What makes a nanobody a better predicted binder of an anti-sigma factor antagonist

The target is an anti-sigma factor antagonist from an Acidobacteriota bacterium, or possibly one domain of it. Proteins of this family help bacteria control transcription by binding anti-sigma factors. The binder is a nanobody, a single antibody domain that makes contact mainly through three loops, CDR1, CDR2 and CDR3. Every structure and every binding outcome described here was computed; none was measured in a laboratory. Numbering is sequential along each chain as shown.

Target sequence: MGLQISIRESADVTILDLQGKATIGVDGDLLSVQLKKLVAKGVRKLLLNLEDVTQLDSSGISAVVGTYVSLSRQGGSLKLLCPGGRVHDVLRVIRLADFIPTFENETQALASFRPQGYAAKP

Starting nanobody: QVQLVESGGGLVQAGDSLRLSCAASGLTISNAPMGWFRQAPGREREFVASIVGNRATTYGTDSVKGRFAISRDNAKNTMYLQMNSLKPEDTAVYYCAALARDSSGNWPLYWGQGTQVTVSS

A model of the two together, with the target as the first chain:
């Protein structure tokens, strides 16, 4: 019971695969710390994979939004991979999926990081 | 107590231009992600454009890109949407939105009340 974080790379995009609960407490702090580390190390294109996240509360949402703001200010971008389910519904209800680019498909999400991203839209 | 107030909507003819304004109080827009959304009758609210920091502007669809331009004036604490070459399908209520950090460290999303834009042919 908790959050597991795995890191992948595809070209210059860093992919963060989350599994479990991104909620207030140790798990939310873990997510926040990991995201801050990546930005500090110079990651600028970050895809946050929420497919296996079972719960996302205000603490998890704050970590995501804070990272989105930080990356945007530094000329990078945060995008979300969320194929559907409960977390996707939460992101829609609070309108966050409309505000932060959110994709249901990893191939489309990765393609969107290219400068001429005319092809894919969520 | 954050407030976002849209203005500048109205009834115009196809091909006309309008500039929408979103005046903010209770937050400083220079550091807030902000955006414009629209909702036509019977449809879901759709993303139009957003602005984050000094450089990151995003547009929702190709039909909007090139016709609409998002900007902000930090001194007036106001965001704008310049809408050119308006078409009847642009008819909607337009909302501004902002993500702003509160005193608890959370990032609530704030919405304005909306301004009606009607484009007749």

The modelled site on the target is a greasy patch formed by Val65, Tyr68, Val69 and Phe99, with Ser62 at one side and the positively charged Arg73, Arg92 and Arg95 around it. In the starting design, the binder's Asn31 and Pro33 in CDR1 met Arg73 and the greasy patch respectively. In CDR2, Val52 lay against Tyr68 and Ser72, and Arg55 reached Gly75. In CDR3, Leu99, Trp107 and Leu109 covered hydrophobic surface while Asn106 hydrogen-bonded to Ser62. Framework residues Glu44, Arg45 and Trp111 dealt with the target's arginines, and Phe37 touched Asp98 and Phe99. Each step below made one or more replacements in the running best, which at first was this starting design.

The first step combined Met34 to His in CDR1 with Asn106 to Asp and Leu109 to Asp in CDR3. The variant was a far poorer predicted binder, and the running best stayed as it was. Leu109 had rested against the target's Arg95 and Phe99, and Asn106 had bonded to Ser62. The model of the variant was too uncertain for new contacts to be read. One likely factor is that Asp109 put a charge where a greasy side chain had met Phe99, though the three replacements were not separated.

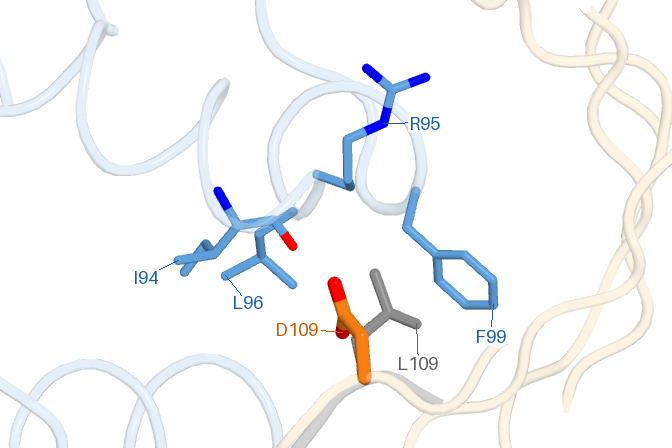
Leu109 to Asp in the binder, old side chain gray and new one orange, laid onto the earlier design's pose near the target's Ile94, Arg95, Leu96 and Phe99 in blue. The close-ups each come from a single predicted structure, whose polar contacts are dashed; the text follows the consensus of the predictions, so the two can differ.

The next step placed three tyrosines in CDR3: Leu99 to Tyr, Asn106 to Tyr and Leu109 to Tyr. It was predicted to bind much more weakly, so the running best was kept. Leu99 and Leu109 had both lain against the target's Phe99, and Asn106 had bonded to Ser62; no trustworthy arrangement emerged for the tyrosines. Three bulky rings may simply have been too much for space that two leucines and an asparagine had filled.

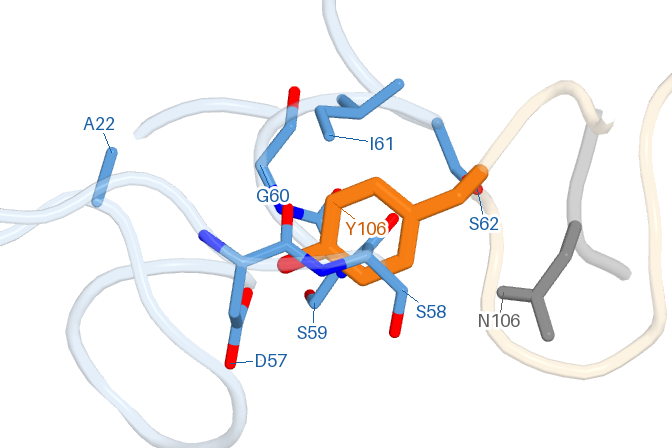
Asn106 to Tyr, laid onto the earlier design's pose, near the target's Ala22, Asp57, Ser58, Ser59, Gly60, Ile61 and Ser62.

Then came Arg55 to Ser in CDR2 and Trp107 to Asn in CDR3. This pair underperformed the running best in silico by a wide margin and was not carried forward. Arg55 had hydrogen-bonded to the backbone of the target's Gly75, and Trp107 had covered Ser62, Val65 and Val69. The variant's pose could not be modelled with confidence. Asparagine is small and polar, so it probably could not replace tryptophan's broad greasy surface, but the shortened residue 55 may have mattered too.

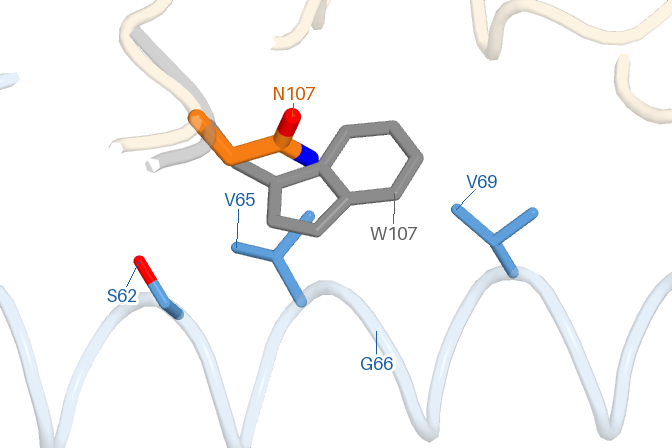
Trp107 to Asn, laid onto the earlier design's pose, near the target's Ser62, Val65, Gly66 and Val69.

The following step made the replacements Gly35 to Ala in CDR1, Ala97 to Ile in CDR3 and Asn106 to Arg in CDR3. The set was predicted to be strongly deleterious, leaving the running best unchanged. Gly35 and Ala97 had only grazed the target's Phe99, while Asn106 had bonded to Ser62. With no reliable pose for the variant, its contacts cannot be compared. Added bulk at two snug positions and a long charged chain at a third are all plausible causes.

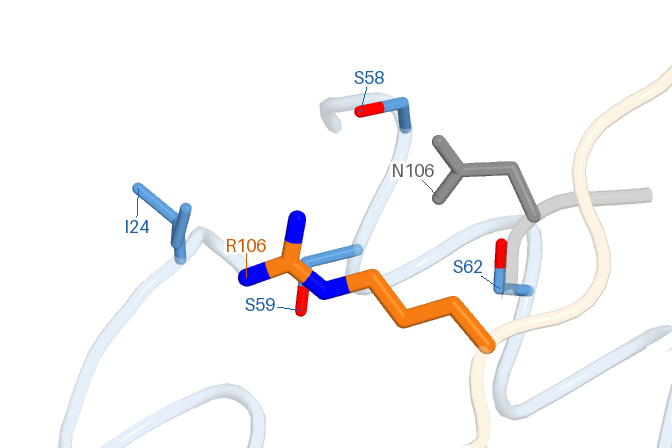
Asn106 to Arg near the target's Ile24, Ser58, Ser59 and Ser62.

Asn31 to Asp and Pro33 to Gly in CDR1 were next, together with Arg101 to Glu in CDR3. This variant was predicted to bind more tightly and became the running best. Asp31 exchanged hydrogen bonds with the target's Arg73 for a salt bridge, a natural match of opposite charges. Gly33 gave up most of proline's contact with Tyr68, Val69 and Phe99, yet Val52 now reached Val69, Leu99 reached Val65, and the backbone of Trp107 hydrogen-bonded to Ser62. Residue 101 had no steady contact before or after. The gain belongs to the set, not to any one member.

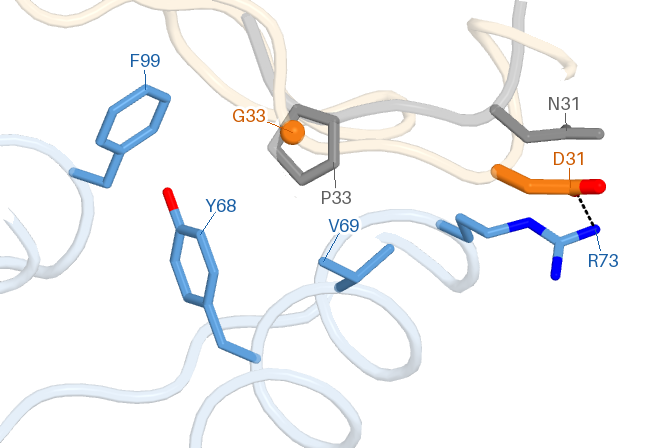
Pro33 to Gly and Asn31 to Asp near the target's Tyr68, Val69, Arg73 and Phe99.

On that new background, the replacements were Arg55 to Asp in CDR2, with Leu99 to Val and Gly105 to Glu in CDR3. The result was a much poorer predicted binder, and the running best stood. Val99 kept its contact with the target's Val65 and Phe99 but lost Leu96, as its smaller size would suggest. Residue 55 touched nothing steadily in either model, and residue 105 only skimmed Ser62 in both. The whole pose also moved, costing Arg45's backbone hydrogen bond to Arg95 and Leu109's contact with that same arginine.

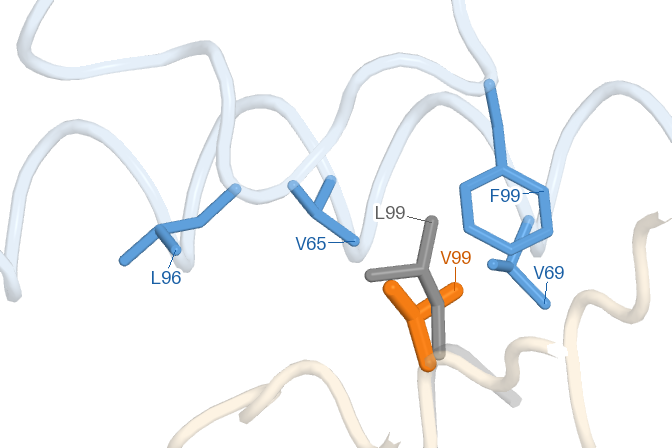
Leu99 to Val near the target's Val65, Val69, Leu96 and Phe99.

Val52 to Ile and Arg55 to Gly in CDR2 were then joined by Leu99 to Phe in CDR3. The combination was predicted to bind more weakly, though not drastically so, and the running best was retained. Ile52 met the same target residues as valine had, namely Tyr68, Val69 and Ser72. Phe99 likewise kept leucine's neighbors, Val65, Leu96 and Phe99 of the target, and residue 55 still lacked a steady partner. The contacts therefore do not explain the drop.

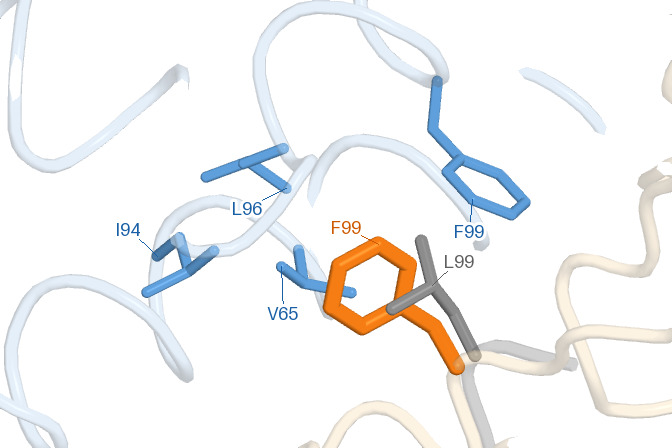
Leu99 to Phe near the target's Val65, Ile94, Leu96 and Phe99.

A further step in CDR3 brought Asn106 to Glu, Pro108 to His and Leu109 to Met. It outperformed the running best in silico by a large margin and took its place. Glu106 made a hydrogen bond to the target's Ser62, which Asn106 had merely grazed in this background. Met109 kept Arg95 and Phe99 and added Leu96, perhaps because its chain is long and flexible. His108 had no steady contact, as with proline before it. Leu99, itself unchanged, now also met Tyr68 and Val69. The three replacements were never tested apart, so the credit is shared.

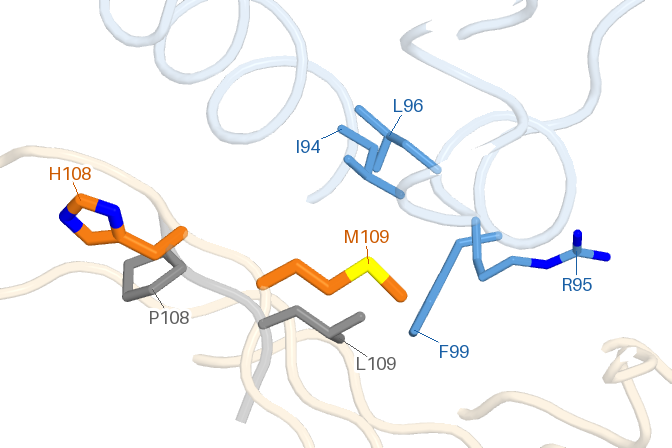
Leu109 to Met and Pro108 to His near the target's Ile94, Arg95, Leu96 and Phe99.

Ile29 to Val in CDR1 and Thr57 to Arg in CDR2 followed. The pair was predicted to be beneficial, and the variant became the running best. Thr57 had met nothing steadily; Arg57 hydrogen-bonded to the backbone of the target's Asp98 and Phe99 and lay against Pro101. Arg55 also recovered hydrogen bonds, to the backbone of Gly75 and Gly76. Residue 29 made no steady contact in either form, so arginine's long, polar reach is the likelier source of the gain, though the two were not tested separately.

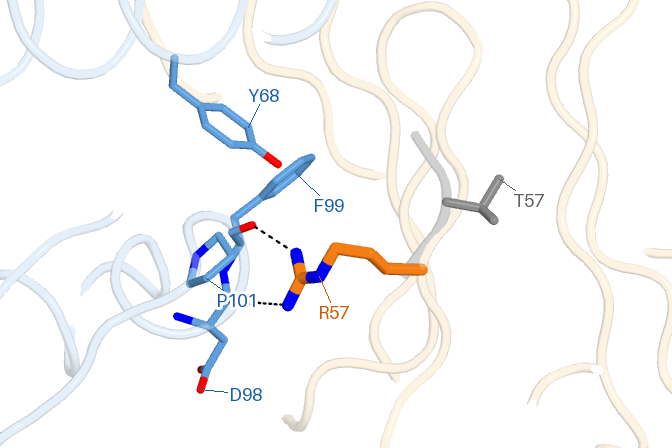
Thr57 to Arg, with the old binder laid onto the new pose, near the target's Tyr68, Asp98, Phe99 and Pro101.

Next were Arg57 to Met in CDR2 and Trp107 to Leu in CDR3. Together they made a far poorer predicted binder, and the running best remained. Arg57 had held the backbone of the target's Asp98 and Phe99, while Trp107 had spread over Ser62, Val65, Gly66 and Val69. The variant's placement was too doubtful to interpret. Methionine cannot supply arginine's hydrogen bonds, and leucine offers less surface than tryptophan; either loss could have contributed.

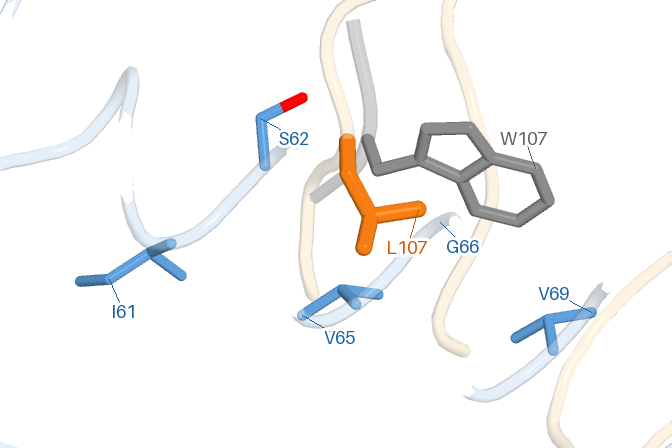
Trp107 to Leu, laid onto the earlier design's pose, near the target's Ile61, Ser62, Val65, Gly66 and Val69.

Asp31 to Asn and Gly33 to Glu in CDR1 were combined with Arg55 to Lys in CDR2. This set was predicted to be severely deleterious, and the running best did not change. Asn31, having no charge, lost the salt bridge with the target's Arg73 and kept only a slight touch. Glu33 gained contact with Val69, but Lys55 lost arginine's bonds to Gly75 and Gly76. The pose shifted as well, and Glu44 lost its salt bridge with Arg95, Ser50 its contact with Phe99, and Val52 its contact with Tyr68.

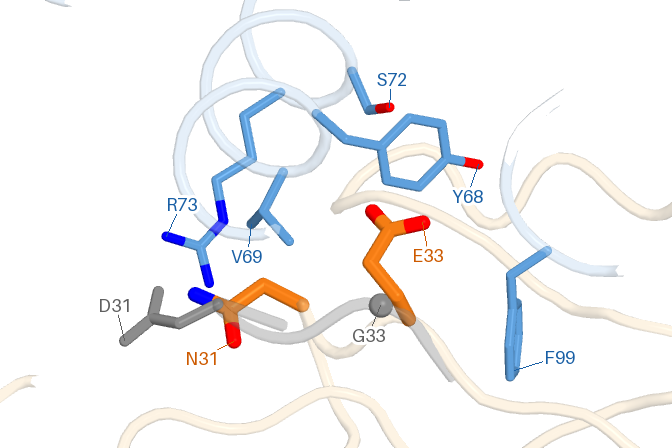
Gly33 to Glu and Asp31 to Asn near the target's Tyr68, Val69, Ser72, Arg73 and Phe99.

The step after that enlarged three small residues: Gly33 to Phe in CDR1, with Ser50 to Met and Gly53 to Met in CDR2. The variant underperformed badly in silico, so the running best was kept. Gly33 had lightly met the target's Val69 and Phe99, Ser50 had rested on Phe99, and Gly53 had grazed Ser72 and Arg73. No dependable pose was found for the variant. Crowding is a reasonable inference, since all three new side chains are much larger.

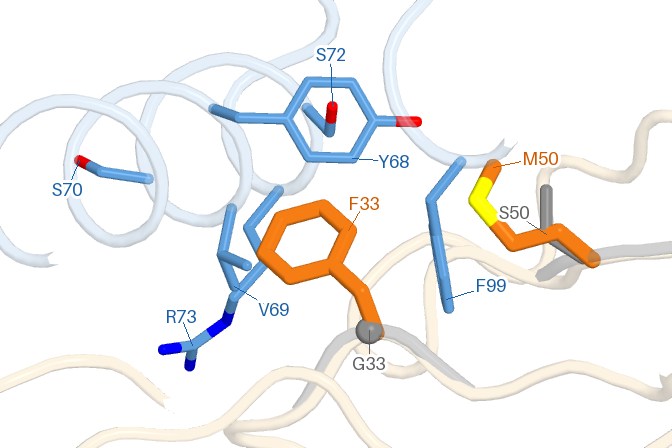
Gly33 to Phe and Ser50 to Met, laid onto the earlier design's pose, near the target's Tyr68, Val69, Ser70, Ser72, Arg73 and Phe99.

Ser30 to Ile and Gly33 to Pro in CDR1 were then made alongside Met109 to Leu in CDR3. The outcome was much weaker predicted binding, and the running best held its place. Pro33 regained contact with the target's Tyr68, Val69 and Phe99, and Leu109 met Arg95 as well as Phe99. Elsewhere, Glu44 lost its salt bridge with Arg95, and Val52 lost Val69 and Ser72. Local contact gained at two positions evidently did not make up for the rest.

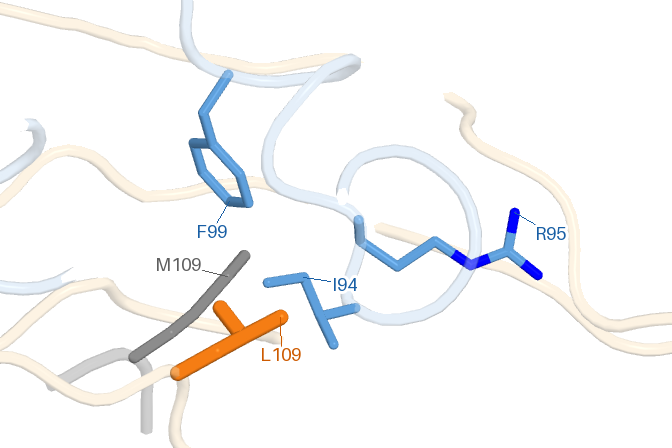
Met109 to Leu near the target's Ile94, Arg95 and Phe99.

Asp31 to Glu and Gly35 to Asp, both in CDR1, formed the next step. The pair was predicted to bind far more weakly, and the running best was unaltered. Asp31 had paired with the target's Arg73, and Gly35 had sat lightly near Phe99. The variant could not be placed reliably. Glutamate keeps the negative charge but is longer, while Asp35 brings a charge close to an aromatic ring; the test cannot tell which did the harm.

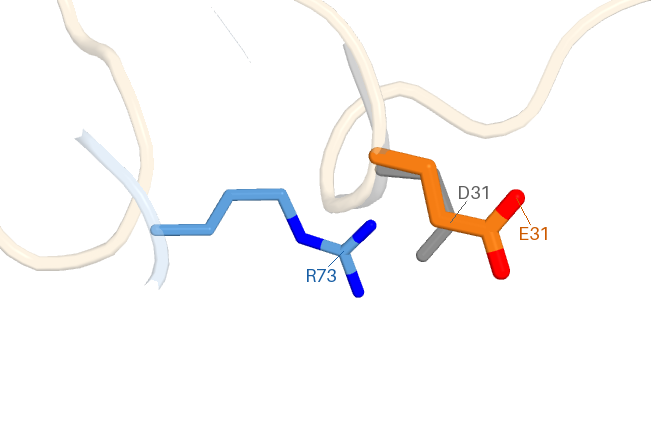
Asp31 to Glu, laid onto the earlier design's pose, near the target's Arg73.

Two modest replacements in CDR1 came next, Ser30 to Asn and Ala32 to Gly. They yielded a far poorer predicted binder, and the running best carried on. Ser30 had only brushed the target's Arg73, and Ala32 only Val69. The variant's pose was again uncertain, and such slight contacts do not account for so large a fall.

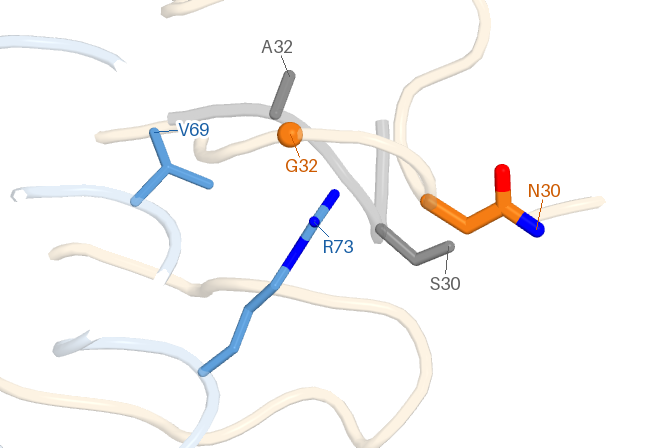
Ala32 to Gly and Ser30 to Asn near the target's Val69 and Arg73.

Arg57 to Thr in CDR2 was paired with Met109 to Leu in CDR3. The variant was a poorer predicted binder by a clear but not extreme margin, and the running best stayed. Thr57 lost every steady contact with the target's Asp98, Phe99 and Pro101, and Arg55 lost its bonds to Gly75 and Gly76. Leu109 still lay against Phe99, as methionine had. The shorter threonine, unable to reach as arginine did, is the likelier cause.

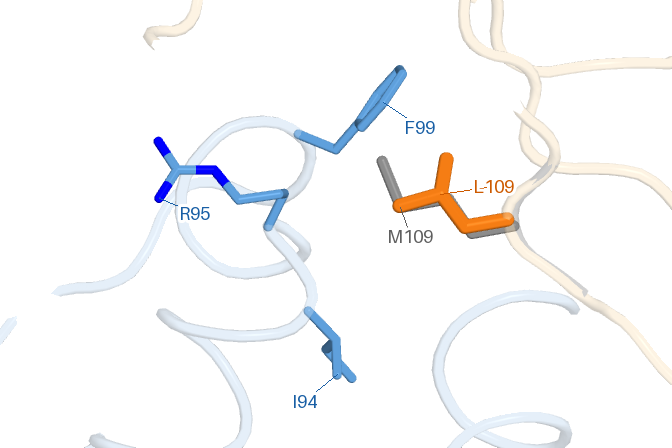
Met109 to Leu near the target's Ile94, Arg95 and Phe99.

Another step joined Gly33 to Ala in CDR1, Ser50 to Gln in CDR2 and Leu99 to Ala in CDR3. It was predicted to be highly deleterious, and the running best was left in place. Ala99 kept only the target's Phe99, losing Val65, Tyr68 and Val69, as expected of so small a side chain. Gln50 gained a hydrogen bond to Tyr68, and Met109 gained Leu96. However, the pose shifted, and the salt bridges from Asp31 to Arg73 and from Glu44 to Arg95 were lost, as was Phe37's contact with Arg95.

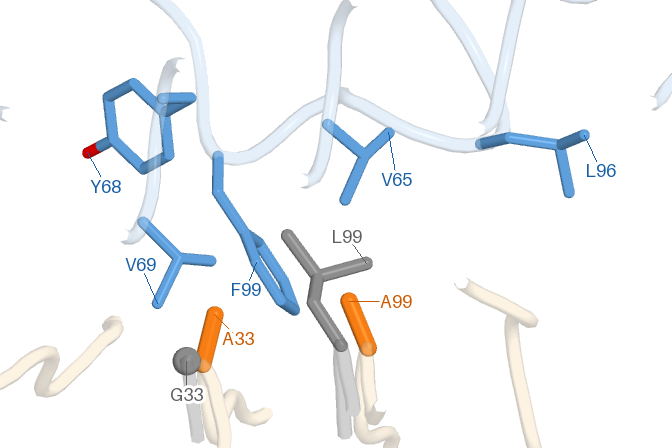
Leu99 to Ala and Gly33 to Ala near the target's Val65, Tyr68, Val69, Leu96 and Phe99.

The overall best was therefore the variant that introduced Val29 and Arg57, which also carried Asp31, Gly33, Glu101, Glu106, His108 and Met109 from earlier steps. It is a far better predicted binder than the starting design, and its modelled interface is confident.

Best design: QVQLVESGGGLVQAGDSLRLSCAASGLTVSDAGMGWFRQAPGREREFVASIVGNRARTYGTDSVKGRFAISRDNAKNTMYLQMNSLKPEDTAVYYCAALAEDSSGEWHMYWGQGTQVTVSS

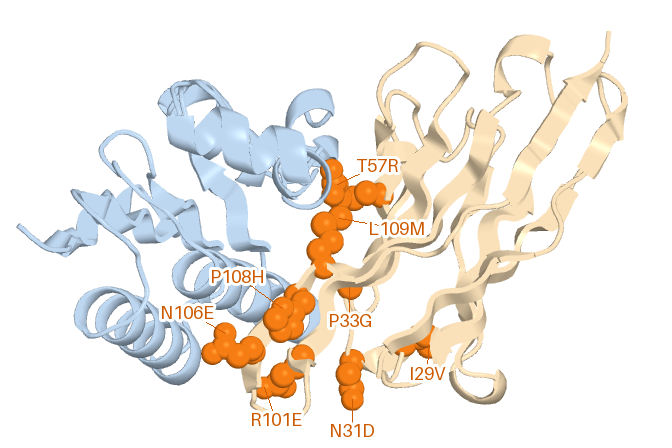
The whole final complex, target pale blue and binder pale orange, with side chains that differ from the start shown as orange spheres.

What this target wants, as far as the predictions show, is a greasy center held by charged and polar contacts around it. For the center, they favor leucine at 99 and tryptophan at 107, facing Val65, Tyr68, Val69 and Phe99. Tyrosine, valine, phenylalanine and alanine at 99, and asparagine and leucine at 107, all appeared in weaker variants, though always with other replacements. Valine at 52 supports the same patch. At 109, methionine is favored; aspartate and tyrosine came with large losses, and leucine trailed in both variants that restored it.

Around the center, position 31 favors aspartate, whose charge suits Arg73; asparagine and glutamate were both in weaker sets. Arginine is favored at 57, where it holds the backbone of Asp98 and Phe99, and at 55, where it holds Gly75 and Gly76. Framework Glu44 is worth keeping for its salt bridge with Arg95. Glutamate at 106 arrived in a successful set, but its bond to Ser62 is absent from the final interface, so its value is less certain.

The predictions also advise against filling tight places. Glycine is favored at 33, where glutamate, phenylalanine, proline and alanine all accompanied large losses, and small residues look safest at 35 and 50. Extra contact at one position is a poor bargain if the pose shifts and the salt bridges go. Because nearly every step mixed replacements, these are preferences to test one at a time, not settled rules.